Client: The target is molybdopterin (MPT) converting factor, subunit 2, from Thermoplasmatales: MIEFTNDKINKDKIIDSLRSGMAGAIVTFSGTVRSFDETSDNIRALYYEAYIDMAESIIRGIIDDAKSRYNIIDASVSQRLGIIPVGDESIYIAVSAPHRNDAFDACRFIIDRIKTEPPIWKKEIYNDSELWKSDFK

The starting nanobody is: QVQLQESGGGLVQAGGSLRLSCAASGFVESINIMGWYRQAPGKEREFVAAIIRQGYTYYADSVKGRFTISRDNAKNTVYLQMNSLKPEDTAVYYCAAAIPSSSYGIIYWGQGTQVTVSS

Structure prediction before any mutation:
């Protein structure tokens, strides 16, 4: 499942969708909004936006590539868009596999590529100004 | 800024092939995604294909196996090879380039090139 949502990410629903008698592990990653980065310590929220149809196709391709490299059952990615306050999740990734090493490796592989490939951008929101910050490398 | 110039559109019979080109100029070193969208009359602009800086390629389901995106880095040009064309592929095809920005995510569009597939 690939989801873009303006609502708080429903992690329990995502984990329940991955339950299987074939799964010996579920590995998850929560990307959470921090109140600081290298240039600021007064971040109140992040604002996320995406070109959804392109981003979805790219994330689908990343998941398919993970399935070709690792023995996984399924993967789920939920990206929150809009204003996300400090402490909330901006992204949630879950991977189910028969064995834990494949679940860990695939989860790491998926998040590392999501951070650089799809057209998903963020802007930092401060108490007194807005400043856009790209995650592109 | 970035300027995008498409070429290669035209009229083709169903089952035929066309190759679209998009040349990027200006501040091209910051581009991390190049790709193609298309828009048929009365429809929303839809994603077709993308190639990213690392060389990975992505396709809409409707074109997988028929279309191939590629890049010539020396010419800052991306290509869309369109094979086994169908009347449903009739649209204006737009090149797109995405670059990072400190203020807002930016995507640049070309002016579009018409592809018409006759039955």
């Amino acid at each position: 499942m690939i989801e873009f949502t303006n609502d708080k990410i429903n992690k329990d629903k995502i984990i329940d969708s991955l339950r299987s008698g074939m799964a010996g592990a579920i590995v998850t990653f929560s990307g959470t909004v921090r109140s600081f980065d290298e240039t600021s310590d007064n971040i109140r929220a992040l604002y996320y936006e995406a070109y959804i149809d392109m981003a979805e196709s790219i994330i689908r391709g990343i998941i398919d590539d993970a399935k070709s490299r690792y023995n996984i059952i399924d993967a789920s990615v939920s990206q929150r868009l809009g204003i996300i306050p400090v402490g909330d999740e901006s992204i949630y990734i879950a991977v189910s596999a028969p064995h834990r090493n494949d679940a860990f490796d695939a989860c790491r592989f998926i998040i590392d590529r999501i951070k650089t490939e799809p057209p998903i951008w963020k802007k930092e929101i401060y108490n007194d100004s807005e400043l856009w910050k790209s995650d592109f490398k | 800024q970035v300027q995008l110039q498409e070429s290669g559109g035209g009229l083709v019979q169903a089952g035929g092939s066309l190759r679209l080109s998009c040349a990027a100029s200006g501040f091209v070193e910051s581009i991390n995604i190049m790709g193609w969208y298309r828009q048929a009359p009365g429809k929303e602009r839809e994603f077709v294909a993308a190639i990213i800086r690392q060389g990975y390629t992505y396709y809409a389901d409707s074109v997988k196996g028929r279309f191939t995106i590629s890049r010539d880095n020396a010419k800052n040009t991306v290509y869309l090879q369109m094979n086994s064309l169908k009347p449903e592929d009739t649209a204006v095809y737009y090149c797109a380039a995405a670059i990072p920005s400190s203020s807002y995510g930016i995507i640049y569009w070309g002016q579009g090139t018409q592809v018409t597939v006759s039955s």

Consultant: Every structure and effect on binding here is a computational prediction, not a measurement.

Client: Numbering sequentially along each chain, the first candidate is I52N, in the binder's CDR2. Does it bind more strongly than the start?

Consultant: The start has no reliable placement on the target, so Ile52's partners are unknown. Predicted binding weakens. The variant cannot be placed either, though this position may prefer a hydrophobic side chain to a polar amide.

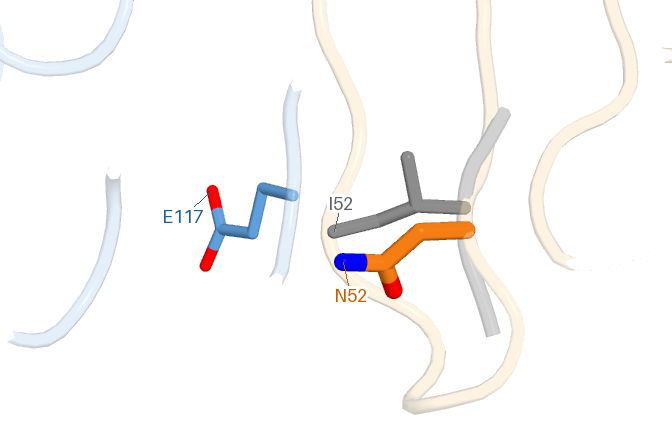
I52N beside target Glu117, with the old side chain gray, the new one orange and target residues blue. Only one of the repeated predictions is pictured each time, with dashes for its possible hydrogen bonds; some don't hold up in repeat predictions, and the text doesn't count them.

Client: Would S103N, in CDR3, leave the nanobody binding any differently?

Consultant: Ser103's contacts are likewise unknown, and the prediction is essentially no different. Asn103 only grazes target Lys122 and Lys123, probably too lightly to matter. The start remains the running best.

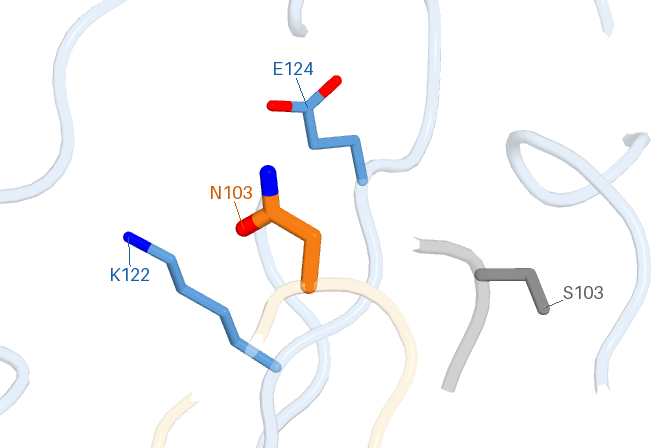
S103N with target Lys122 and Glu124, the old binder laid onto the new pose.

Client: After S102E, which puts a negative charge next door, does it bind more or less avidly?

Consultant: Less avidly, the predictions suggest. Neither version has a dependable pose, so contacts cannot tell us whether glutamate's charge or length is responsible.

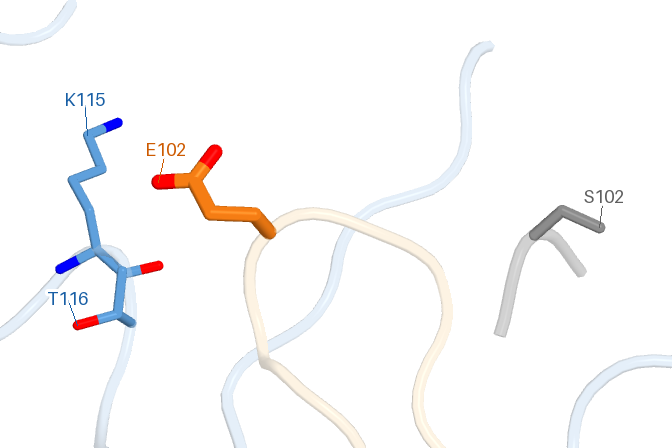
S102E with target Lys115 and Thr116, the old binder laid onto the new pose.

Client: Does Y58L, in CDR2, bring stronger binding than the running best?

Consultant: No, modelled binding weakens. The docking is uncertain before and after, but leucine lacks tyrosine's aromatic ring and hydroxyl, and either might matter.

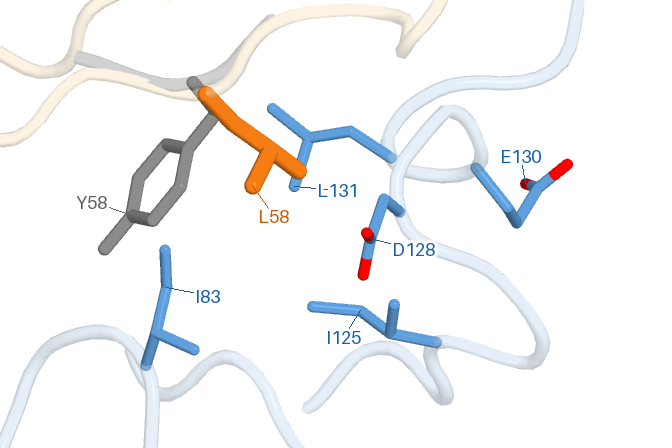
Y58L with target Ile83, Ile125 and Leu131, the old binder laid onto the new pose.

Client: Would I52R change how it binds?

Consultant: Yes, it is predicted to bind more weakly. There are no trustworthy contacts to read, but arginine, like asparagine, brings a polar group to a position that may need a compact hydrophobic one.

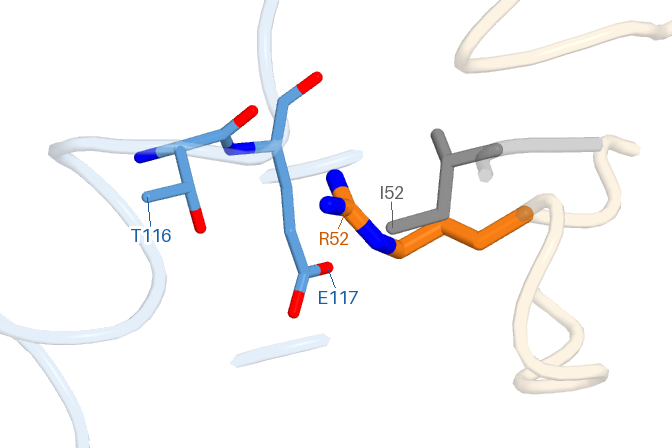
I52R with target Thr116 and Glu117.

Client: After Y58R, is binding more or less avid?

Consultant: Less avid, by the computation, and the pose stays unresolved. Neither hydrophobic leucine nor charged arginine substitutes for tyrosine, suggesting a more specific requirement.

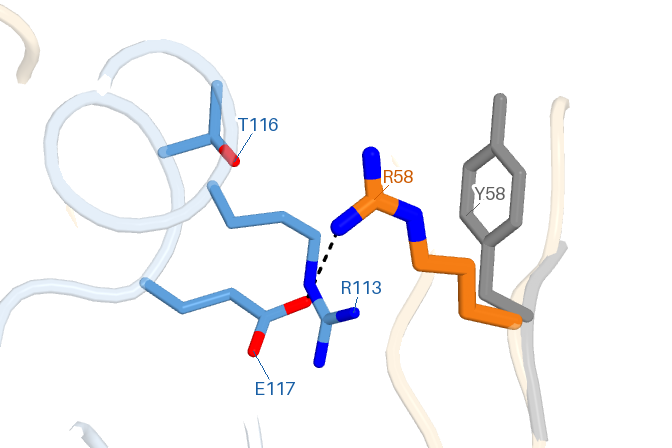
Y58R with target Arg113, Thr116 and Glu117, the old binder laid onto the new pose.

Client: Does Y104N, trading a CDR3 ring for a small amide, strengthen binding?

Consultant: No, binding is expected to weaken. With neither version firmly placed, the cause is unclear. The start is still the running best.

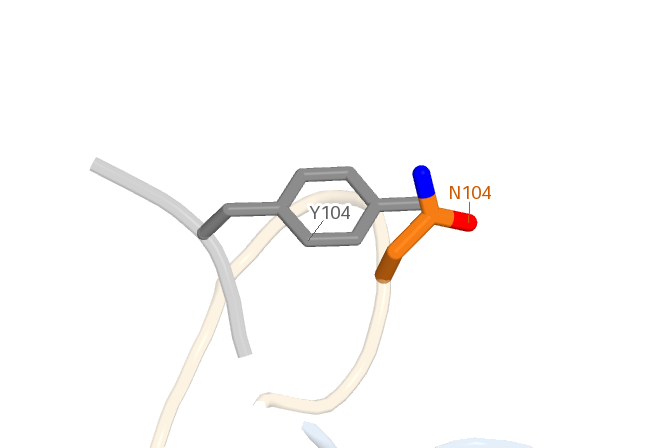
Y104N, the old binder laid onto the new pose, with no target residue close enough to draw.

Client: Would P100L, also in CDR3, make any difference?

Consultant: Pro100 has no assignable partners, but yes, the candidate is predicted to bind more strongly. It takes a definite pose, with Leu100 against target Pro119 and Trp121. Leucine plausibly suits those nonpolar rings, and removing proline may also free the loop's backbone. This becomes the running best.

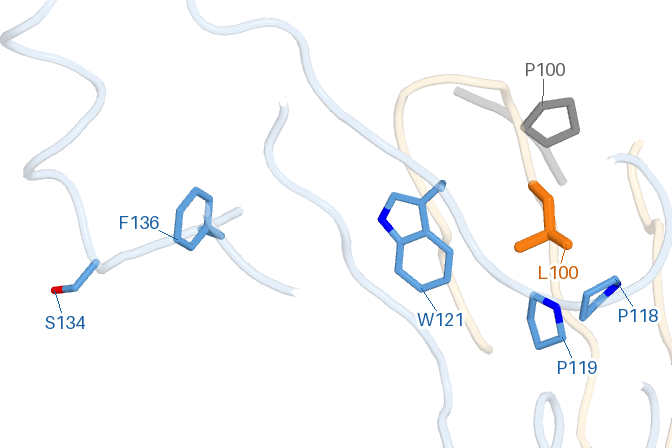
P100L with target Pro118, Pro119, Trp121, Ser134 and Phe136.

Client: With Leu100 kept, the binder's Ile33 in CDR1 rests against target Met54 and Pro119. After I33Y, does it bind more or less avidly?

Consultant: Far less avidly, in the prediction, and the complex loses its reliable pose. Tyrosine is probably too bulky for a hydrophobic spot that accommodates isoleucine. Ile33 stays.

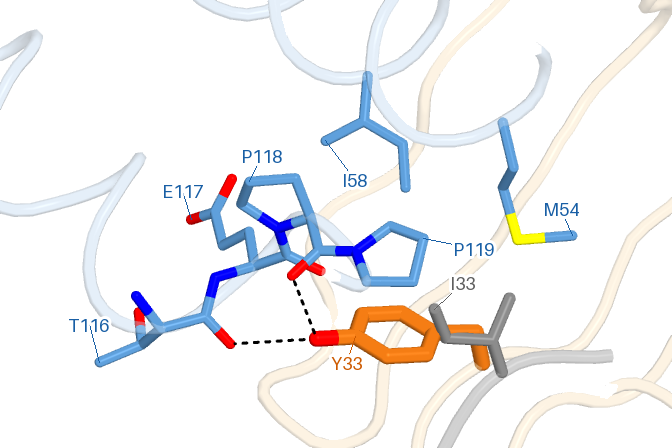
I33Y with target Met54, Ile58, Pro118 and Pro119.

Client: The binder's Tyr56, in CDR2, lies against target Arg113 and Glu117. Does Y56N bring stronger binding?

Consultant: Yes, stronger binding is predicted. Asn56 hydrogen-bonds to Glu117, so a small polar amide seems to suit this charged patch better than a large ring. The swap joins P100L in the running best.

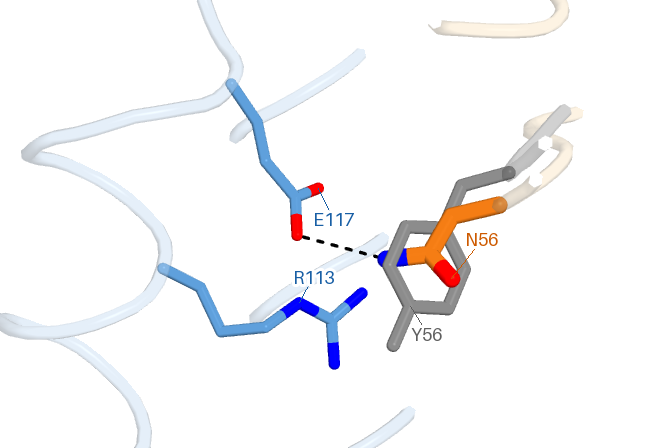
Y56N with target Arg113 and Glu117.

Client: Tyr104 in CDR3 only brushes target Trp121. Would Y104W alter binding?

Consultant: No, computed binding is essentially the same. Trp104 also just skims Trp121, so the larger ring apparently adds little useful contact. The running best keeps Tyr104.

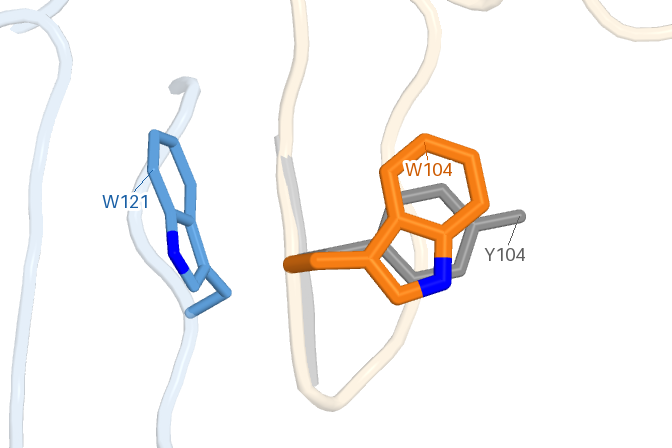
Y104W with target Trp121.

Client: The binder's Tyr58 now sits against target Ile58, Gly61 and Ile62, and hydrogen-bonds to Arg113 and Glu117. After Y58V, is binding more or less avid?

Consultant: Much less avid, as modelled, with no dependable placement left. Valine's side chain is shorter and cannot hydrogen-bond. Tyrosine probably does two jobs, covering a helix with its ring and engaging charged residues with its hydroxyl, which would also fit the leucine and arginine results. Tyr58 stays.

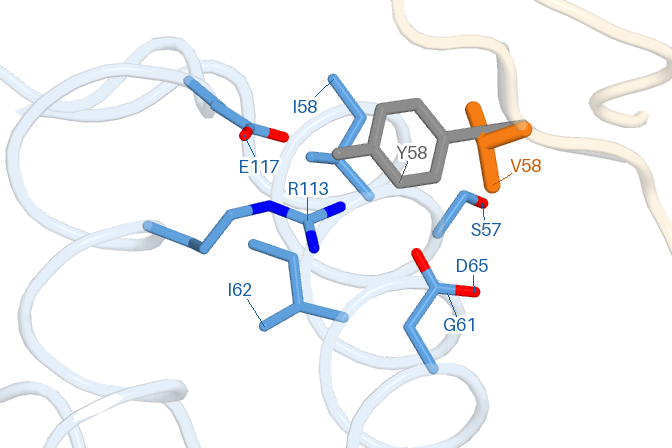
Y58V laid onto the earlier design's pose, with target Ile58, Gly61, Ile62, Arg113 and Glu117.

Client: Ile52 in CDR2 leans on target Glu117. Does I52V give stronger binding than the running best?

Consultant: Yes, predicted binding strengthens. Val52 keeps that contact, and the binder's Tyr58 now also nestles against Glu117. Trimming one carbon may let the neighbors settle closer while preserving the hydrophobic character that asparagine and arginine lack. The swap is carried forward.

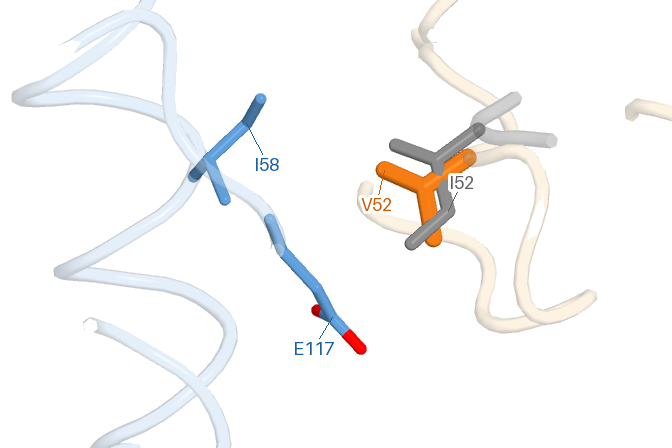
I52V with target Ile58 and Glu117.

Client: Gly105 in CDR3 makes only glancing contact with target Trp121. Would G105S leave binding any different?

Consultant: Yes, it is expected to be weaker. Ser105 presses against target Tyr51 and Trp121, but the binder's Leu100 loses its packing with Trp121. The added side chain may displace a more valuable contact, or restrict a loop shape that glycine allows. Gly105 stays.

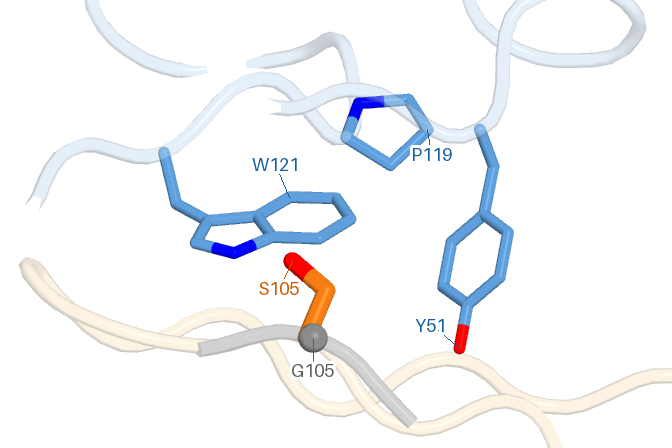
G105S with target Tyr51, Pro119 and Trp121.

Client: The binder's Leu100 lies against target Pro119 and Trp121. After L100V, does it bind more or less avidly?

Consultant: More avidly, the model suggests, so the swap is kept. Val100 touches the same residues, so the contacts alone do not explain the gain. A shorter, branched side chain may fit those rings more neatly than leucine, without proline's backbone constraint.

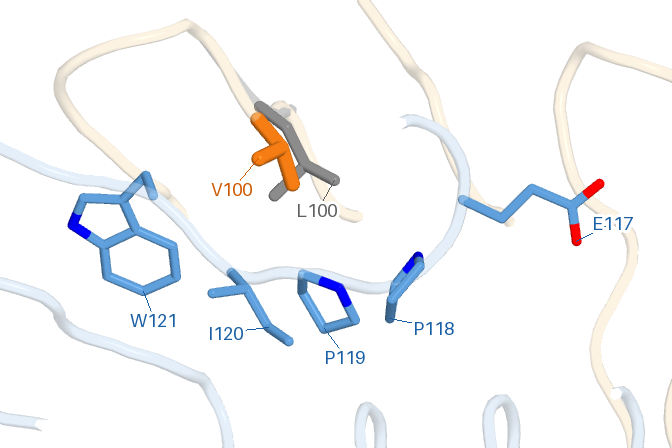
L100V with target Glu117, Pro118, Pro119, Ile120 and Trp121.

Client: Which candidate ranks highest overall?

Consultant: I52V+Y56N+P100V, relative to the start. Its predicted binding is far better than the start's, and its interface is modelled with confidence. Its sequence is: QVQLQESGGGLVQAGGSLRLSCAASGFVESINIMGWYRQAPGKEREFVAAIVRQGNTYYADSVKGRFTISRDNAKNTVYLQMNSLKPEDTAVYYCAAAIVSSSYGIIYWGQGTQVTVSS

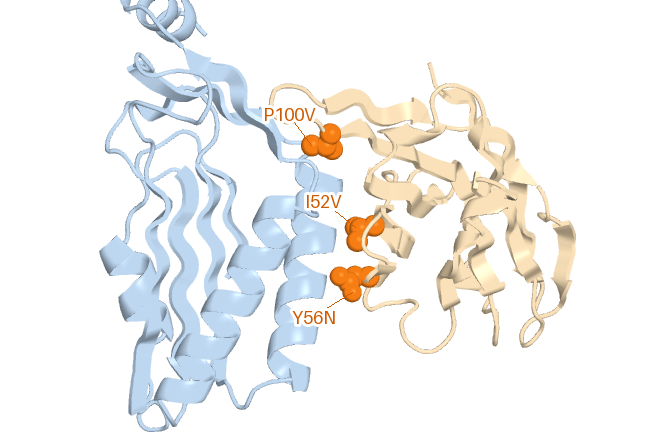
The whole final complex, target pale blue and binder pale orange, with side chains that differ from the start as orange spheres.

Client: So what does this target want from a binder?

Consultant: The predictions favor compact hydrophobic side chains on its nonpolar surface: binder Ile33 against target Met54, Ile58, Pro118 and Pro119, and binder Val100 against Pro119 and Trp121. Around target Arg113 and Glu117, they favor a CDR2 with a small hydrophobic Val52, a hydrogen-bonding Asn56, and Tyr58, which bonds to both charged residues while covering the nearby helix.

CDR3 adds hydrogen bonds involving backbone atoms, from Ser102 to target Lys122 and from Gly105 and Ile107 to target Tyr51. In the framework, Tyr37 meets target Met54, Phe47 meets target Ser57, and Lys64 forms a salt bridge with target Asp64, although the binder's Asp61 puts a like charge nearby. No swap tests those framework contacts.

On the binder, the predictions argue against a bulky ring at 33, polar or charged residues at 52, replacing Tyr58, proline at 100, glutamate at 102 and asparagine at 104, where either tyrosine or tryptophan serves. They also favor keeping glycine at 105, where even serine's new contacts appear to come at a neighbor's expense.